# A minibinder against a putative anti-sigma factor antagonist

The binder covered a mostly helical face of the target, a putative bacterial anti-sigma factor antagonist. Two helices and their neighbouring loops formed a partly hydrophobic surface edged with polar and charged side chains. All structures and outcomes here were computed, and none was measured in an experiment.

Target sequence: MELMIERDGARVNIKPEEEIHFDNYKEVEAAIVKEIEAGATEVSLDLSNVTTLYSMTLGMFNKIAAAISEKGGRFVLTNINSDIRKVMKATRLDKIITVR

Starting binder, 94 residues: MSEERFRRLAKEAKEILKERLKDNPEYQKEVEEVYEEFKGIDISEELKNAENNGLNDDKDVKKWIYLFLAGIGSRYKKEFSKALSKVVIELLEE

Computed backbone of the complex, before any changes:
Amino acid sequence: MELMIERDGARVNIKPEEEIHFDNYKEVEAAIVKEIEAGATEVSLDLSNVTTLYSMTLGMFNKIAAAISEKGGRFVLTNINSDIRKVMKATRLDKIITVR
Amino acid sequence: MSEERFRRLAKEAKEILKERLKDNPEYQKEVEEVYEEFKGIDISEELKNAENNGLNDDKDVKKWIYLFLAGIGSRYKKEFSKALSKVVIELLEE
Repeated sequence: MELMIERDGARVNIKPEEEIHFDNYKEVEAAIVKEIEAGATEVSLDLSNVTTLYSMTLGMFNKIAAAISEKGGRFVLTNINSDIRKVMKATRLDKIITVR
Repeated sequence: MSEERFRRLAKEAKEILKERLKDNPEYQKEVEEVYEEFKGIDISEELKNAENNGLNDDKDVKKWIYLFLAGIGSRYKKEFSKALSKVVIELLEE
């Protein structure tokens, strides 16, 4: 999958260019983990091309939130639609992941 | 969470989805197929995460199950996948 990555110091913005599905979510996870390991203190994931979240992406989000929090950083979601906002609230992931 | 409670909630979730899609008899078989596929998946880590996030009552566990079923359904035909996702989103608000 194609990812746009923009770095500004210790802040990294990652934007998937397509939907996140069963077949590609591991690539998104790996990209985020790589930035965390490289020292990013804020990783934002731009979901403007993503219409729905599924169980695999929620599991990924839990792992990423734990990993970056361990290093004192923050995982941020941007440009989420109303359906994604409902999912984040229903799963209480909005309490451990910043939504902008 | 016990396997017995989880299996009961999973069956309830499946039946709720079938009821919500009853006007689409062509999707009834697909919901059954998604459910059978779900039964073969180890979701113990995801349930542990849900418990850690405070999602412990039957209603909350079913919401997590709906999201898994929608995730499996995303590999099916676009029409079914969209219909299932829409119903799941509605159920999350209940």

Binder helix 3 ran past the target's N62 and K63, and the following loop met T91 and R92. Helix 4 stretched from the target's R92 across S55 and Y54 to F22, while helix 5 lay along D83, K86, V87 and A90. Each design was made from, and compared with, the baseline, meaning the best binder up to that point.

## The flanks at the target's Y54 and N62

A70N, in binder helix 4, was predicted to leave binding about the same. Alanine had rested against the ring of the target's Y54, whereas asparagine only grazed it. A small polar side chain seemed tolerable here but offered no advantage, so the starting binder remained the baseline.

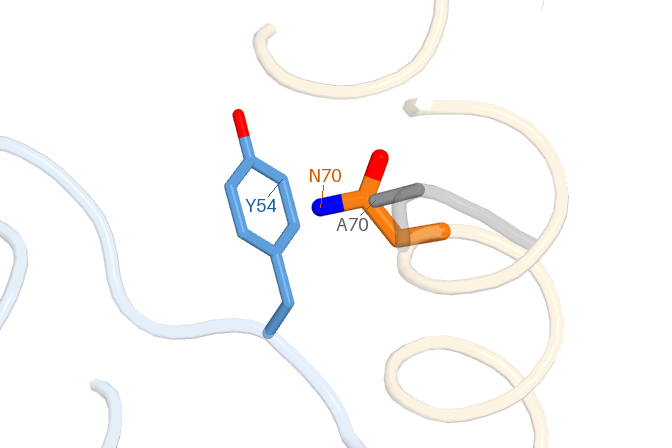
A70N beside the target's Y54, with the old side chain gray, the new one orange and target residues blue, as in all the close-ups. In every panel, a dashed line is a polar contact in that particular model; some don't hold up in repeat predictions, and the text doesn't count them.

E30L in helix 2, together with N52E in helix 3, was predicted to improve binding greatly. Position 30 had no lasting contact with the target before or after, and E52 only brushed the target's N62. The larger changes lay nearby: binder E46 gained a hydrogen bond to target S55, N49 reached target G59 and R75 reached target D23, while F68 left target S55. The swaps may have altered how the helices sat, though neither could be credited alone. Both entered the baseline.

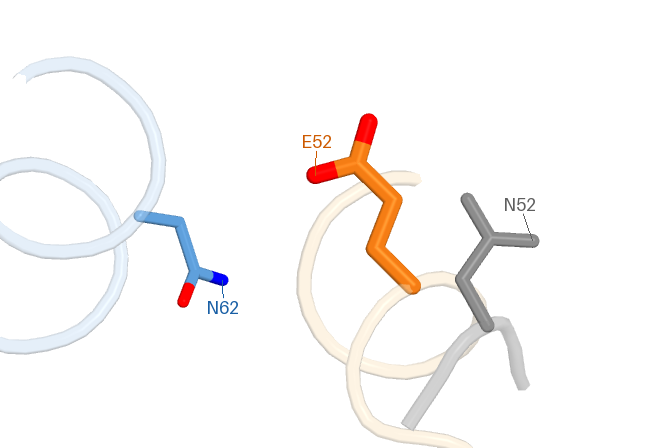
N52E and the target's N62.

Pairing G71L with S74Y in helix 4 was predicted to impair binding severely, and no reliable bound arrangement emerged. G71 had lain just within reach of the target's F22, Y54 and M56, and S74 had sat against Y54. Two bulky side chains probably could not fit where the helix approached so closely.

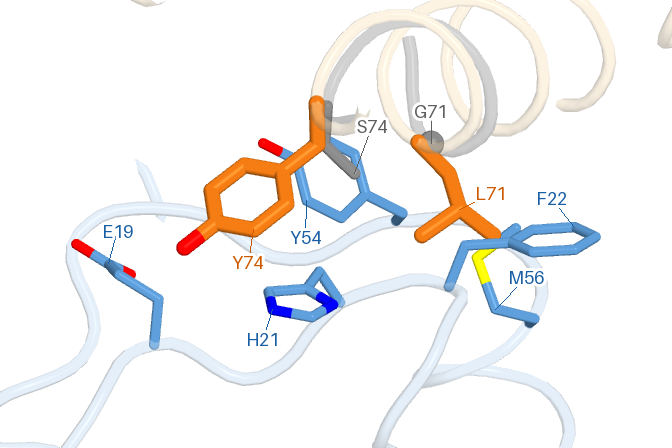
G71L and S74Y laid onto the earlier design's pose, with the target's E19, H21, F22, Y54 and M56.

E46L in helix 3 and L55A in the following loop were together predicted to impair binding. Leucine could not keep E46's hydrogen bond to the target's S55, and alanine was too short to cover the target's T91 and R92 as L55 had. Binder N53 also lost its bond to the target's T91 backbone. New hydrogen bonds to the target's N62 and R92 apparently did not compensate.

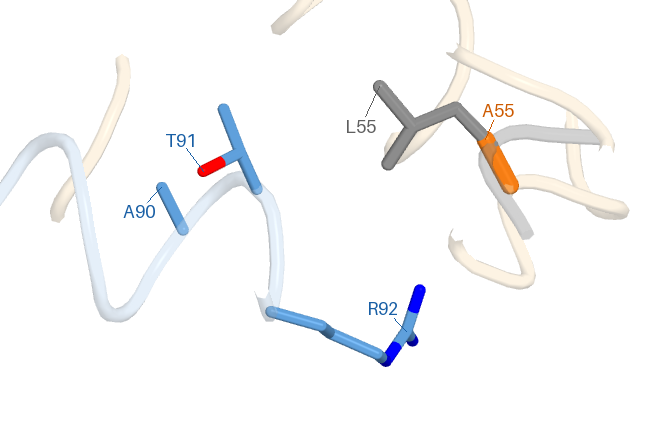
L55A with the target's A90, T91 and R92.

A70Q brought a large predicted impairment of binding. Glutamine still lay against the target's Y54, but binder E46 and W64 lost their contacts with target S55, and N49 left target G59, although L67 gained target L58. Since the shorter asparagine had been tolerated, the extra length may have nudged helix 4 out of place.

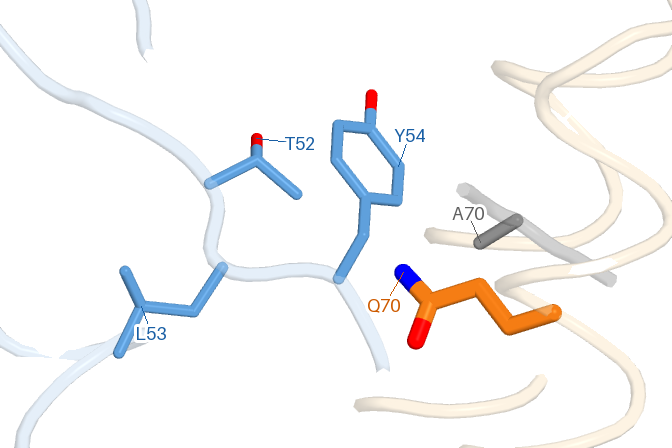
A70Q with the target's T52, L53 and Y54.

## The centre around the target's S55 and T91

Combining E46T in helix 3 with I72V in helix 4 was predicted to impair binding sharply. Threonine fell short of the target's S55, and binder N53 again lost its bond to the target's T91 backbone. Position 72 merely traded a glancing contact with target F22 for one with M56. New backbone hydrogen bonds involving binder W64, F68 and target S55 did not rescue the design, and the shortened β-branched residue at 46 was a plausible cause.

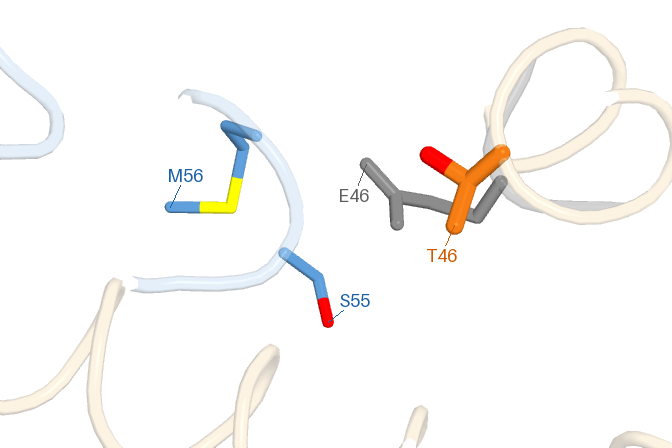
E46T with the target's S55 and M56.

A large impairment was also predicted for N53Q with W64T. At the end of helix 3, N53 had bridged the target's N62 and the backbone of T91, but the longer glutamine held neither. In helix 4, the broad indole of W64 had covered the target's S55, L58 and T91, while threonine scarcely reached S55. Binder L55 also came away from T91, so the design gave up both polar and hydrophobic contacts in one area.

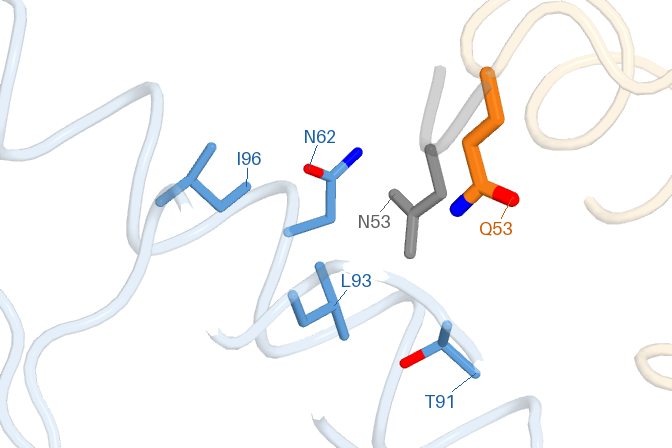
N53Q with the target's N62, T91, L93 and I96.

W64R, accompanied by E93L in helix 5, was predicted to impair binding heavily. Arginine only skimmed the target's S55 and T91, a flexible, charged chain being a poor substitute for a flat ring, and binder N53 and L55 lost their hold on T91. Leucine at binder position 93 still touched the target's K86 but could not form the salt bridge. Either loss could have mattered.

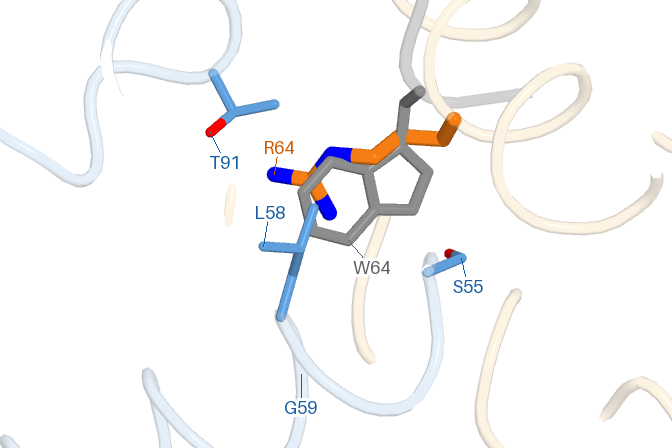
W64R with the target's S55, L58, G59 and T91.

The helix 4 swaps G71E and I72Q were predicted to impair binding greatly. E71 actually made new contacts, lying against the target's Y54 and M56 and hydrogen bonding to S55 and the M56 backbone, while Q72 lost the faint touch on target F22. However, binder E46 and W64 both left target S55. The glutamate may have displaced better interactions, and partly burying its charge would also have been costly.

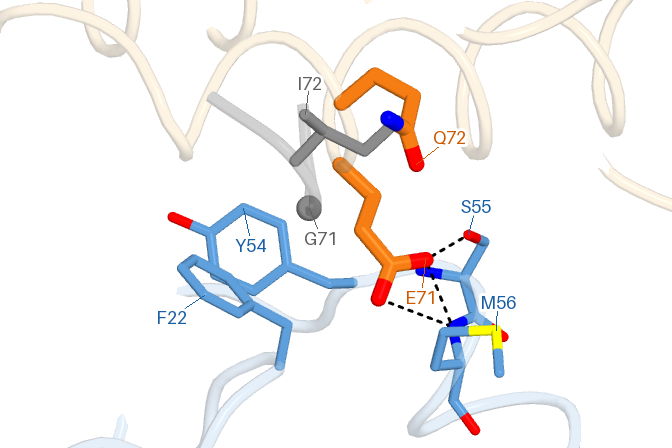
G71E and I72Q with the target's F22, Y54, S55 and M56.

With N53E and L67A, binding was predicted to be severely impaired, and the complex could not be modelled with confidence. Unlike asparagine, a charged glutamate cannot donate a hydrogen bond to a backbone carbonyl such as that of the target's T91. Alanine, meanwhile, removed the helix 4 leucine that had spanned the target's Y54, S55 and V87, probably leaving a hollow in the middle of the interface.

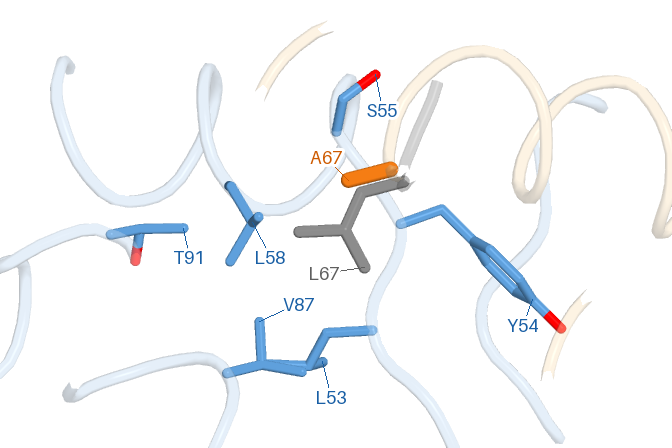
L67A with the target's L53, Y54, S55, L58, V87 and T91.

## The rim and the adjoining face of helix 4

L55F in the loop, with S85A in helix 5, was predicted to impair binding. Phenylalanine covered the target's T91 and R92 as leucine had, and alanine kept a faint contact with target T52 while losing serine's with Y54. Binder N49 left target G59 and F68 returned to target S55. These modest changes did not clearly explain the result.

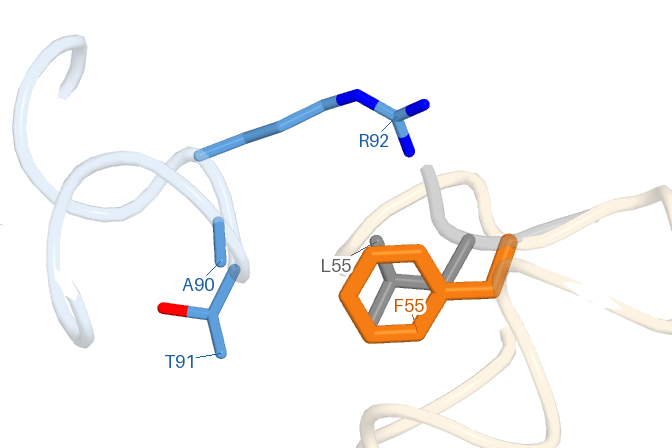
L55F with the target's A90, T91 and R92.

I72A and R75H, both in helix 4, produced a large predicted impairment. R75 had lain against the target's F22 and formed a salt bridge with D23, whereas the shorter, mostly neutral histidine kept only F22. Alanine lost I72's slight contact with that same ring. The hydrogen bonds from binder E46 to target S55 and from N53 to target T91 also disappeared, suggesting that the disturbance spread beyond this edge.

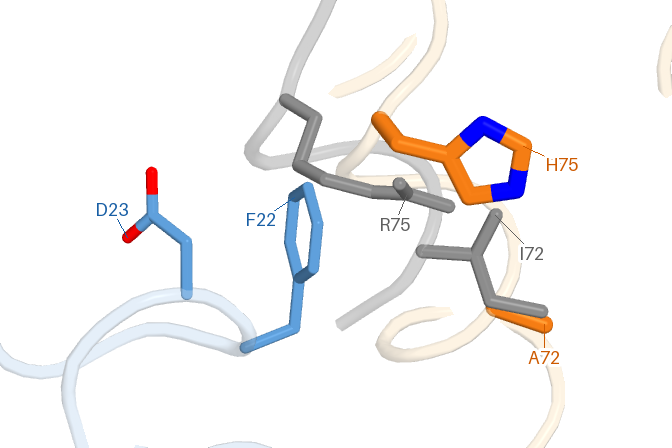
R75H and I72A with the target's F22 and D23.

S85P on its own was predicted to improve binding. Serine had only grazed the target's T52 and Y54, but the proline ring settled against T52, with no other contacts changing. A compact nonpolar ring probably suited the threonine, and proline may also have stiffened this part of helix 5. The swap joined the baseline.

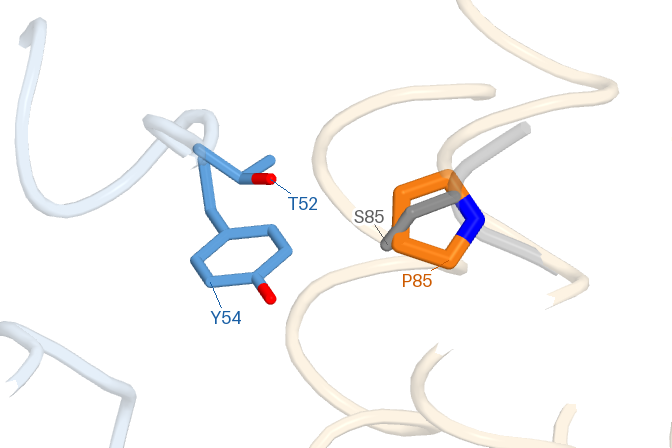
S85P with the target's T52 and Y54.

E52R with P85L was predicted to impair binding. Arginine made fuller contact with the target's N62, and leucine still met target T52, but binder E46 lost its bond to target S55 and L67 left target Y54. A positive charge near the target's K63, or the loss of proline's rigidity, could have been responsible.

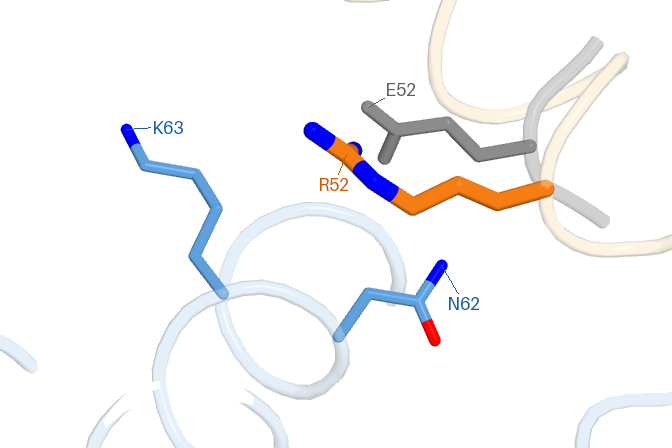
E52R with the target's N62 and K63.

For L67A with F68Y, the predicted impairment was large, and the binder shifted on the target. A67 only skimmed the target's L58, V87 and T91, and Y68 gave up phenylalanine's contact with target M56. Binder E46 and N53 lost their bonds to target S55 and N62, respectively. Both designs containing L67A had thus fared badly, consistent with an anchoring role for the leucine, though it was never changed alone.

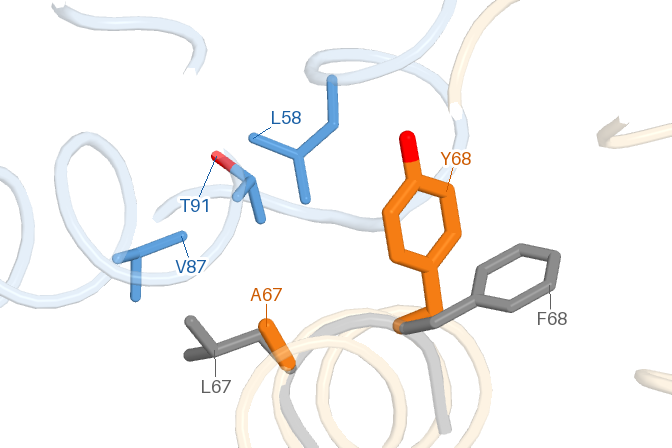
L67A and F68Y with the target's L58, V87 and T91, the old binder laid onto the new pose.

## Around the target's F22 and N62

I41M, in the loop before helix 3, and A50V, within that helix, were together predicted to improve binding. Isoleucine had made no lasting contact, but the longer, flexible methionine reached the ring of the target's F22. Position 50 stayed clear of the target. Binder N49 exchanged its contact with target G59 for a hydrogen bond to N62, and L67 gained a backbone-to-backbone bond with target S55, while F68 left target M56. Methionine offered the more direct explanation, but valine could have contributed within the binder. Both were carried forward.

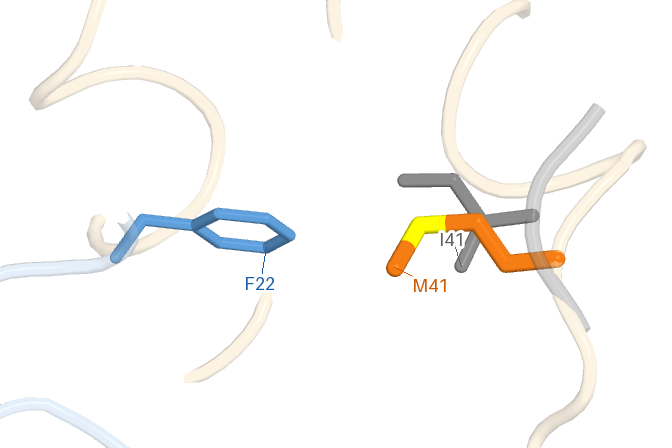
I41M and the target's F22.

N53L left predicted binding essentially unchanged. Leucine gave up the hydrogen bonds to the target's N62 and T91 and instead nestled against the target's L93. Binder E52 took over bonding to N62 from N49 and N53, while backbone bonds involving W64 and F68 replaced E46's bond to target S55. Hydrophobic contact apparently could stand in for the polar bridge, but the baseline kept asparagine.

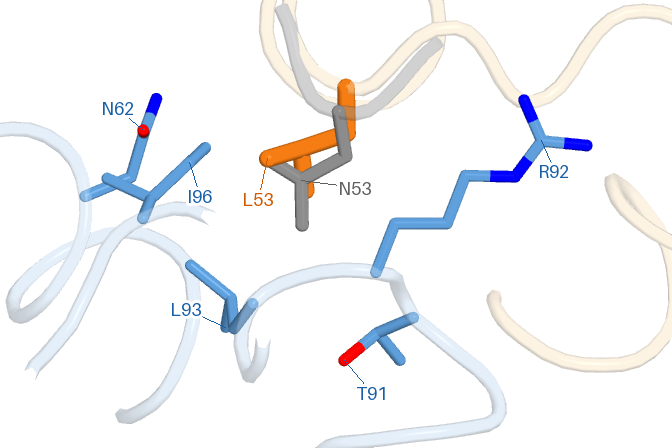
N53L with the target's N62, T91, R92, L93 and I96.

## What this surface wants from a binder

The best design carried E30L, I41M, A50V, N52E and S85P. It was predicted to bind far better than the start, with a confidently modelled interface.

Final binder: MSEERFRRLAKEAKEILKERLKDNPEYQKLVEEVYEEFKGMDISEELKNVEENGLNDDKDVKKWIYLFLAGIGSRYKKEFSKALPKVVIELLEE

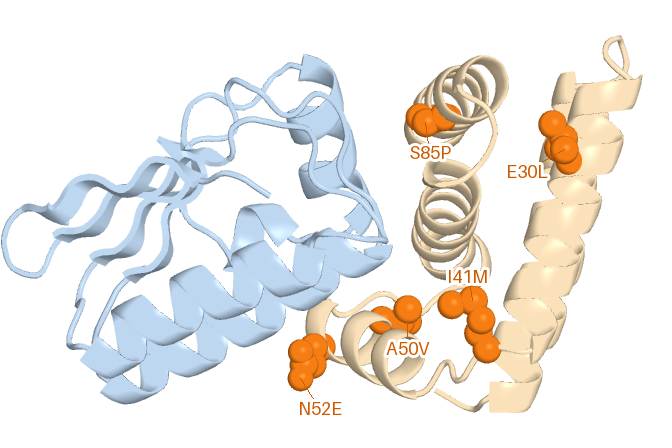
The final complex, with the target pale blue, the binder pale orange and side chains that differ from the start shown as orange spheres.

The predictions favored a hydrophobic centre, with binder W64 over the target's S55, L58 and T91, L67 against Y54, S55 and V87, and L55 on T91 and R92. Around it, they favored binder E46 bonded to target S55, N49 bonded to target N62, and either a bridging asparagine or a leucine at 53. The charged rim paired binder E45, D60 and E93 with the target's K63, R92 and K86, and placed binder R75 beside target F22 and D23. Proline at 85 near target T52 was the only gain isolated to one swap, while methionine at 41 supplied a nonpolar partner for target F22.

The predictions argued against long or bulky side chains at binder positions 70, 71 and 74, which faced the target's Y54 at close range, and against shrinking W64, L67 or R75. Most of that evidence came from paired swaps, so individual contributions remained uncertain. Overall, the predictions favored preserving the close fit of helix 4 and adding nonpolar contacts at its margins.